The target was a quinol monooxygenase from Actinomycetes.

Target sequence: MATIVSATWIAIEGHEGTVAESLQSLVEATHAEPGNLVYEVYVDDAEPRVFRIFEKYVDDDAFQAHIDSPHFSEYGTLGAIPHLEGRERRTFRAL

Starting antibody Fv, numbered sequentially along each chain: VH: EVQLVESGGGLVQPGRSLRLSCAASGFTFSENPMHWVRQAPGKGLEWVSGIGASGKRIDYADSVKGRFTISRDNAKNSLYLQMNSLRAEDTALYYCAKLSFEEGGPPSISFYWGQGTLVTVSS VL: DIQMTQSPSSLSASVGDRVTITCRASQSVDNDLNWFQHKPGKAPKLLIYGASTLQSGVPSRFSGSGSGTDFTLTISSLQPEDFATYYCQQYFNFLRLTFGQGTKLEIK

Predicted starting complex, target first:
Amino acid sequence: MATIVSATWIAIEGHEGTVAESLQSLVEATHAEPGNLVYEVYVDDAEPRVFRIFEKYVDDDAFQAHIDSPHFSEYGTLGAIPHLEGRERRTFRAL
Amino acid sequence: EVQLVESGGGLVQPGRSLRLSCAASGFTFSENPMHWVRQAPGKGLEWVSGIGASGKRIDYADSVKGRFTISRDNAKNSLYLQMNSLRAEDTALYYCAKLSFEEGGPPSISFYWGQGTLVTVSS
Amino acid sequence: DIQMTQSPSSLSASVGDRVTITCRASQSVDNDLNWFQHKPGKAPKLLIYGASTLQSGVPSRFSGSGSGTDFTLTISSLQPEDFATYYCQQYFNFLRLTFGQGTKLEIK
């Protein structure tokens, strides 16, 4: 069954640009994953430090492959995550 | 050099209150989430509460929720824990702590704590 | 809430033994998992961060593996100084830093 993910990344004040650049690269690379169906990033209109990430994968194994990927390591773990003050993630299934 | 100095511990009776303080230096306090961690005698480490950099994101361990309040004052580089309705099981050494991403080199994670302040809840 | 469960709670081993300690998270924490060593009267020492990255100055006999929900700390050949309590800790959202209950490693 499809794995649906809603994530929020909150940048440290003044680090929003670095997070945004890393996320733009992550979006591009994630779309090339055979198991990724959706990967979209949005910026909160009221709070430019808050990025919302909507993700959909063919199954849980495909989501784990995203987390384990070289591009997640480069743009997520090493690129954006060091510049966050917080993050949240929830997983869902389609109704 | 990161320094975290806890204070405000002591002996109190069950049902009473204490306020712990942590003075922070050596890093940009206002950019960092901060935490309280405790260790009861003969027990393991227990995360108690965390607070985001701006003070808006807050979370508590189930064992203290509704009784403890974490807060911060970024102008004073200070973290606080207001402990109400204290119970014997709250007896512990309380640490102020931060999770940190190391700057100026390859990305890495560090975890810093102070020396702790002892809280004893006893009748 | 993310709960962290360590296994075993304690074990006895001899110098030279290979030791494995496991940690299970109630939901995925990706690779955001620390391992600490704690000896009485000393501050806890960070051994491994990011599930598998050895902290500077930590002997290579320590290793970590796993991702998602299941993690392992391995000591390939125990030394006398390795008798301590070991903790896993997740740090996924930087706000909630849940520890496992600890694994006490004792001399047999």

All structures and binding effects here came from computation, not measurement.

The first variant combined VH Pro106→Ser in CDR-H3 with VL Phe94→Ile in CDR-L3. The proline had no stable contact, while the phenylalanine lay against target Ile81, Leu84 and Glu85. The pair was predicted to be highly beneficial and became the reference, the design on which further replacements were made. VH Ser106 also lacked stable contacts, and VL Ile94 kept target Leu84 and Glu85. Elsewhere, a salt bridge to target Glu88 was among the losses, but VH Ala53 and VL Asn93 gained hydrogen bonds to target Glu85 and Arg87, respectively. A smaller residue at VL 94 may have let the loops settle against this target strand, although neither replacement was tested alone.

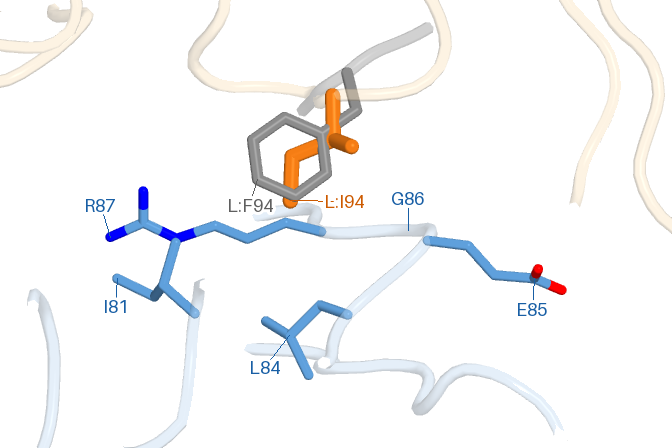
VL Phe94→Ile beside target Ile81, Leu84 and Glu85, with the old side chain gray, the new one orange and target residues blue. Dashes in these pictures mark polar contacts in a single prediction; a bond that most other predictions lack is treated as absent in the text.

Next came VH Lys56→Ser in CDR-H2 and VL Asn31→Gly in CDR-L1. The lysine only grazed target Glu13, and the asparagine had no lasting partner. This variant was a better predicted binder and took over as the reference. VH Ser56 hydrogen-bonded to target Arg49, while VL Gly31 made no steady contact. A small hydroxyl group plausibly suited the arginine's surroundings better than another positive charge.

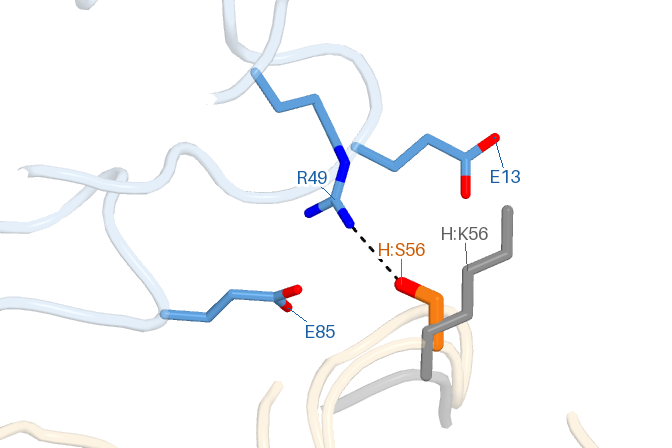
VH Lys56→Ser with target Glu13, Arg49 and Glu85.

VL Asp30→Gln in CDR-L1 was paired with VL Ile94→Tyr. The aspartate touched target Ile67 and formed salt bridges with Arg87 and Arg89; the isoleucine met target Leu84 and Glu85. The replacements were predicted to be severely damaging and were dropped. No reliable binding pose emerged, so lost charge pairing and crowding by the tyrosine remained only possible explanations.

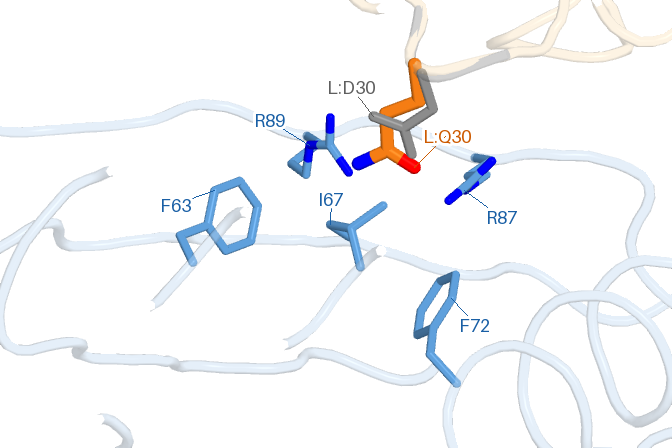
VL Asp30→Gln, overlaid on the reference pose, near target Ile67, Arg87 and Arg89.

VH Glu31→Arg in CDR-H1 came with VL Asp32→Asn in CDR-L1. The glutamate brushed target Ile12 and His15, and the aspartate formed a salt bridge with target Arg87. Together they were predicted to impair binding greatly, and the reference stood. VH Arg31 hydrogen-bonded to target Gly14 and His15, while VL Asn32 traded the salt bridge for contact with target Ile81. CDR-H2 lost packing against target Glu13 and its hydrogen bond to target Arg49, so the new bonds may have come at the expense of more useful ones.

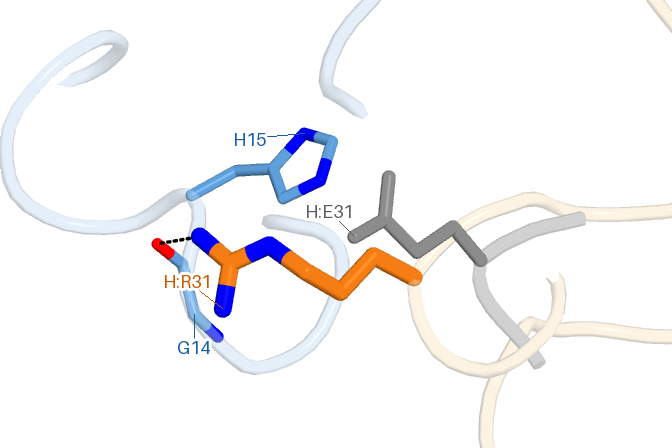
VH Glu31→Arg beside target Gly14 and His15.

VL Asp32→Asn was then combined with VL Ile94→Pro, altering the partner of target Arg87 and the residue resting on target Leu84 and Glu85. This combination was predicted to be advantageous and became the reference. The pose shifted: both new residues met target Ile81, and the proline also touched Leu84. VH Pro33 reached target Ile12, VL Asp30 reached target Phe72, and VH Arg57 hydrogen-bonded to the backbone of target Glu85. Added packing on hydrophobic residues probably offset the lost salt bridge. The result also cast suspicion on VH Arg31 in the preceding variant, without isolating its effect.

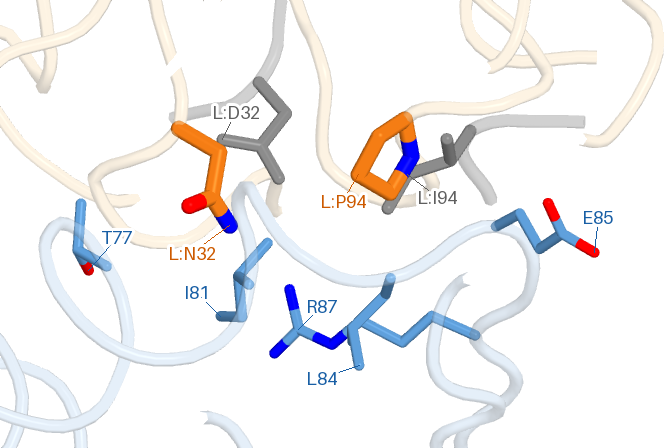
VL Ile94→Pro and VL Asp32→Asn with target Ile81, Leu84, Glu85 and Arg87.

The next variant carried VH Ala53→Lys in CDR-H2 and VL Phe92→His in CDR-L3. The alanine's backbone hydrogen-bonded to target Glu85. The phenylalanine's backbone bonded to target Arg87, and the residue lay against both Arg87 and Arg89. The variant was a far poorer predicted binder and was set aside. It could not be placed confidently on the target. The long lysine may have lacked room, or histidine may have offered the arginines a less suitable ring.

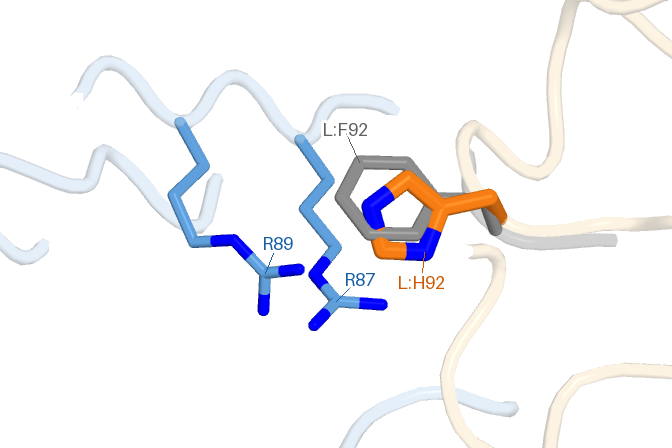
VL Phe92→His, overlaid on the reference pose, with target Arg87 and Arg89.

VH Glu31→Asp and VL Thr53→Ser, the latter in CDR-L2, each removed one carbon. The glutamate skimmed target Ile12 and His15, and the threonine skimmed target Leu78. The pair was predicted to be roughly neutral, leaving the reference unchanged. Both new residues kept the same faint contacts, as might be expected of conservative replacements at the rim of an interface.

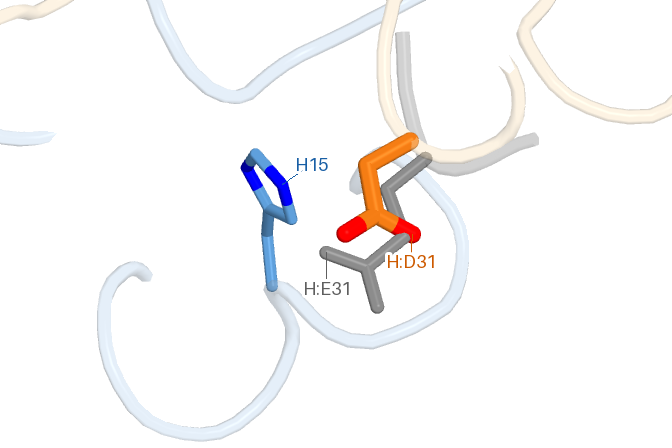
VH Glu31→Asp near target His15.

VL Pro94→Phe and VL Leu95→Asn changed neighbors in CDR-L3. The proline contacted target Ile81 and Leu84, and the leucine contacted target Glu85. These replacements were predicted to be strongly deleterious and were not kept. VL Phe94 spread along target residues Leu84 to Arg87, and VL Asn95 met target Gly86. The pose moved, giving up the recently gained contacts with target Ile12, Phe72 and the Glu85 backbone while forming others. Bulk at VL 94 may have displaced the loops, though losing the leucine could also have mattered.

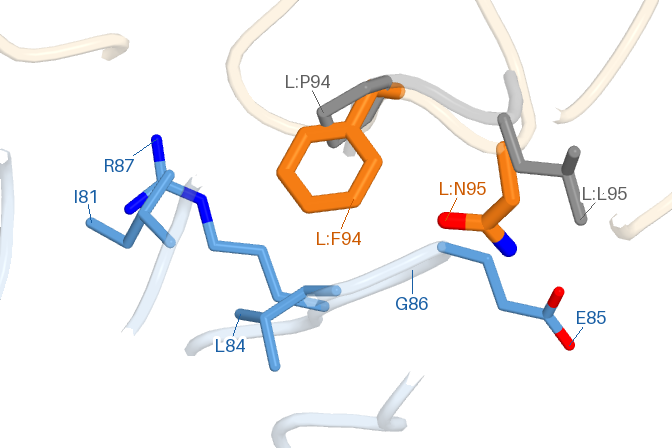
VL Pro94→Phe and VL Leu95→Asn near target Ile81 and Leu84 to Arg87, with the reference overlaid on the variant's pose.

In CDR-H3, VH Phe101→Asn accompanied VH Ile109→Gly. Both original residues rested on target Pro82, and the phenylalanine also touched His83. The change was predicted to impair binding severely and was discarded. VH Asn101 touched target Ile12 instead, and VH Gly109 had no stable partner. Although VH Ser108 now met target Pro82, it probably could not substitute for two large hydrophobic side chains.

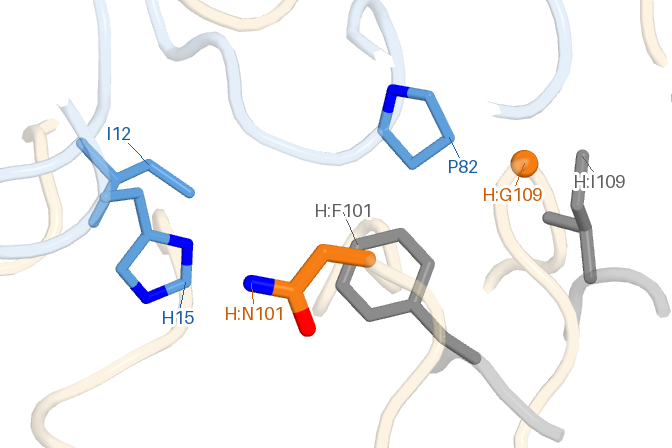
VH Phe101→Asn and VH Ile109→Gly near target Ile12, His15 and Pro82, with the reference overlaid on the variant's pose.

VL Phe92→Val and VL Asn93→Val followed. The phenylalanine lay against target Arg87 and Arg89, and the asparagine against target Gly86 and Arg87. Predicted to be highly damaging, the pair was not retained. With no dependable pose, contacts could not explain this. Two adjacent β-branched residues might have distorted the loop, besides removing its aromatic contact with the arginines.

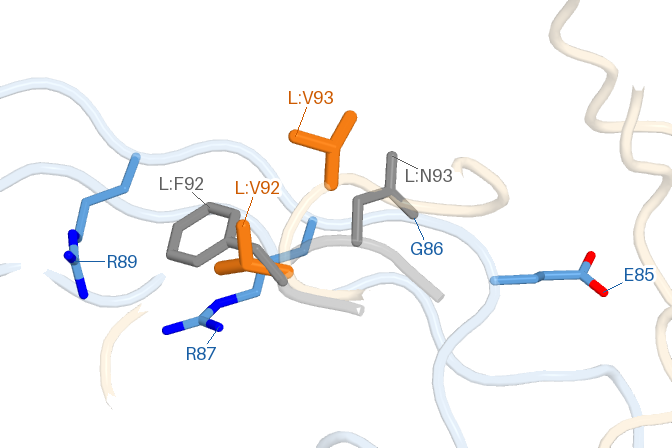
VL Phe92→Val and VL Asn93→Val, overlaid on the reference pose, with target Gly86, Arg87 and Arg89.

VL Asp30→Glu and VL Phe92→Tyr altered two partners of target Arg87 and Arg89; the aspartate also touched target Ile67 and Phe72. The result was a poorer predicted binder, so the reference stayed. VL Glu30 preserved the salt bridges and packing, while VL Tyr92 kept its contacts with target Arg87 and exchanged packing on Arg89 for a hydrogen bond. These contacts did not clearly explain the decline, though the longer side chains may have fitted less comfortably.

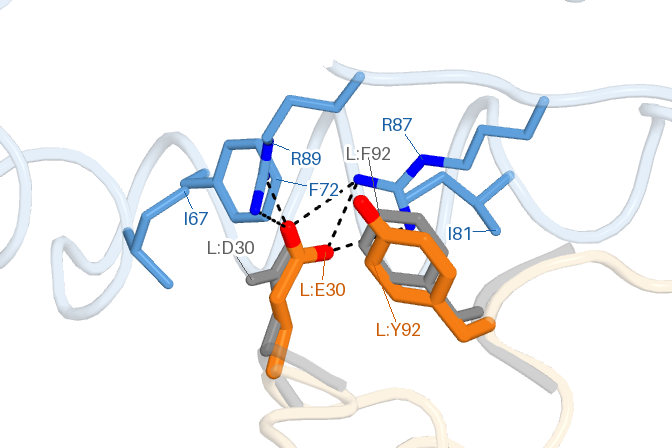
VL Asp30→Glu and VL Phe92→Tyr with target Ile67, Phe72, Arg87 and Arg89.

Another variant joined VH Gly52→Tyr in CDR-H2 to VL Phe92→Gln. The glycine lay just within reach of target Glu85, and the phenylalanine covered target Arg87 and Arg89. This was predicted to be very deleterious and was left behind. No trustworthy pose was found. Crowding beside the target strand and loss of the ring against the arginines were both plausible causes.

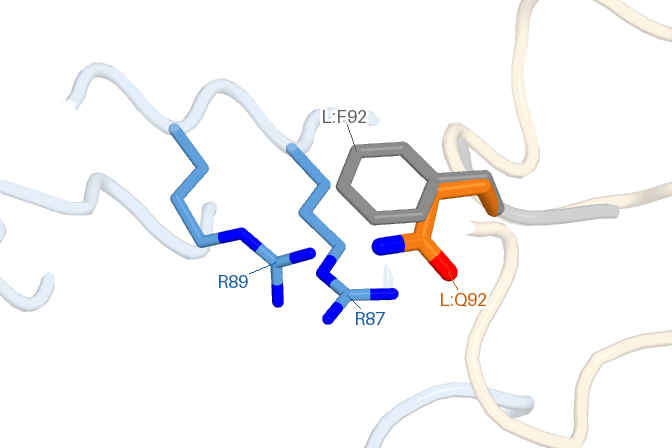
VL Phe92→Gln, overlaid on the reference pose, beside target Arg87 and Arg89.

VH Phe101→Trp was tried with VL Phe92→Asn. The first ring sat on target Pro82 and His83, the second on target Arg87 and Arg89. The variant was a much poorer predicted binder and was not carried forward. Its placement was uncertain, and any effect of the larger tryptophan could not be separated from that of removing the VL ring.

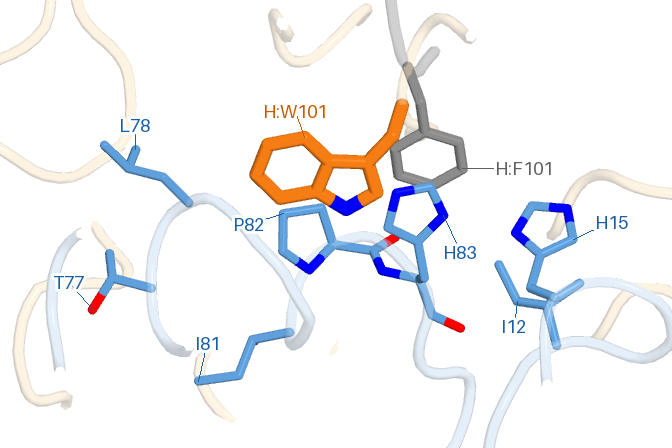
VH Phe101→Trp, overlaid on the reference pose, near target Ile81, Pro82 and His83.

VL Asp30→Tyr was combined with VL Tyr91→Gln in CDR-L3. The aspartate paired with target Arg87 and Arg89 beside Ile67 and Phe72, while the tyrosine leaned on target Ile81. The replacements were predicted to impair binding sharply, and the reference held. VL Tyr30 touched target Phe63, Ile67 and Phe72 and hydrogen-bonded to Arg89, but both salt bridges disappeared. VL Gln91 made no lasting contact. The added aromatic packing apparently could not repay the combined losses.

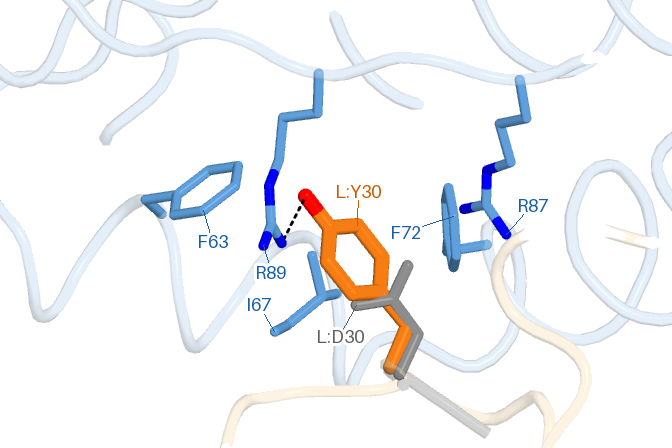
VL Asp30→Tyr among target Phe63, Ile67, Phe72, Arg87 and Arg89.

VH Ala53→Gly was paired with VL Phe92→Tyr. The original residues made backbone hydrogen bonds to target Glu85 and Arg87, respectively, and the phenylalanine lay against both target arginines. The pair was predicted to be strongly damaging and was rejected. Both backbone bonds survived and VL Tyr92 added a hydrogen bond to target Arg89, but VH Phe101 lost contact with target Pro82. Such small changes explained little, although glycine may have loosened CDR-H2.

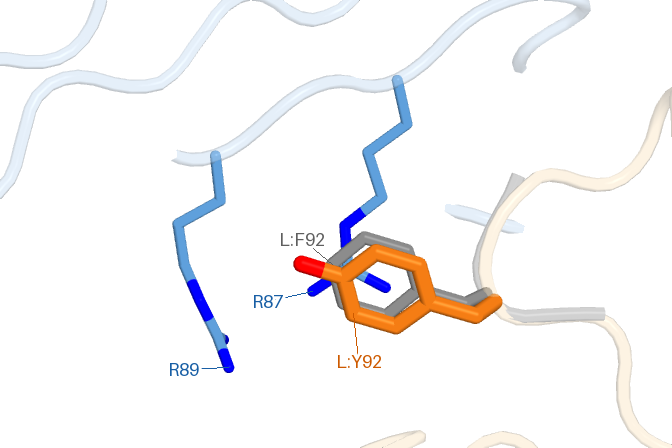
VL Phe92→Tyr with target Arg87 and Arg89.

The best design overall was the fifth variant, carrying VH Lys56→Ser, VH Pro106→Ser, VL Asn31→Gly, VL Asp32→Asn and VL Phe94→Pro (by way of isoleucine). It was a far better predicted binder than the starting antibody, with a confidently modelled interface.

Final sequence: VH: EVQLVESGGGLVQPGRSLRLSCAASGFTFSENPMHWVRQAPGKGLEWVSGIGASGSRIDYADSVKGRFTISRDNAKNSLYLQMNSLRAEDTALYYCAKLSFEEGGSPSISFYWGQGTLVTVSS VL: DIQMTQSPSSLSASVGDRVTITCRASQSVDGNLNWFQHKPGKAPKLLIYGASTLQSGVPSRFSGSGSGTDFTLTISSLQPEDFATYYCQQYFNPLRLTFGQGTKLEIK

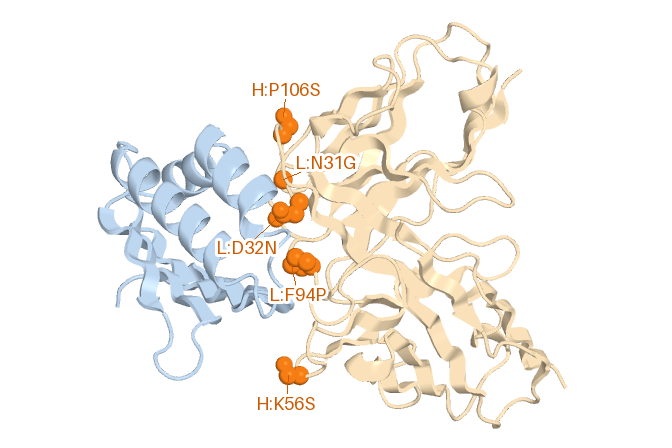
The whole final complex, with the target pale blue, the binder pale orange and side chains that differ from the start as orange spheres.

Against this target, the predictions favored meeting Arg87 and Arg89 with a short acidic residue at VL 30 and phenylalanine at VL 92. Every variant that changed either was a poorer predicted binder, although each also carried a second replacement. Along target Ile81 to Leu84, they favored hydrophobic cover from VH Phe101, VH Ile109 and VL Tyr91, with compact VL Pro94 accompanied by neutral VL Asn32. In CDR-H2 they favored small residues, with VH Gly52 and VH Ala53 beside target Glu85 and VH Ser56 bonding to target Arg49.

The predictions argued against combinations that put an aromatic ring at VL 94, placed long basic residues at VH 31 or VH 53, or stripped hydrophobic side chains from CDR-H3. New hydrogen bonds were no guarantee of better predicted binding, particularly when existing packing or charge pairing was lost.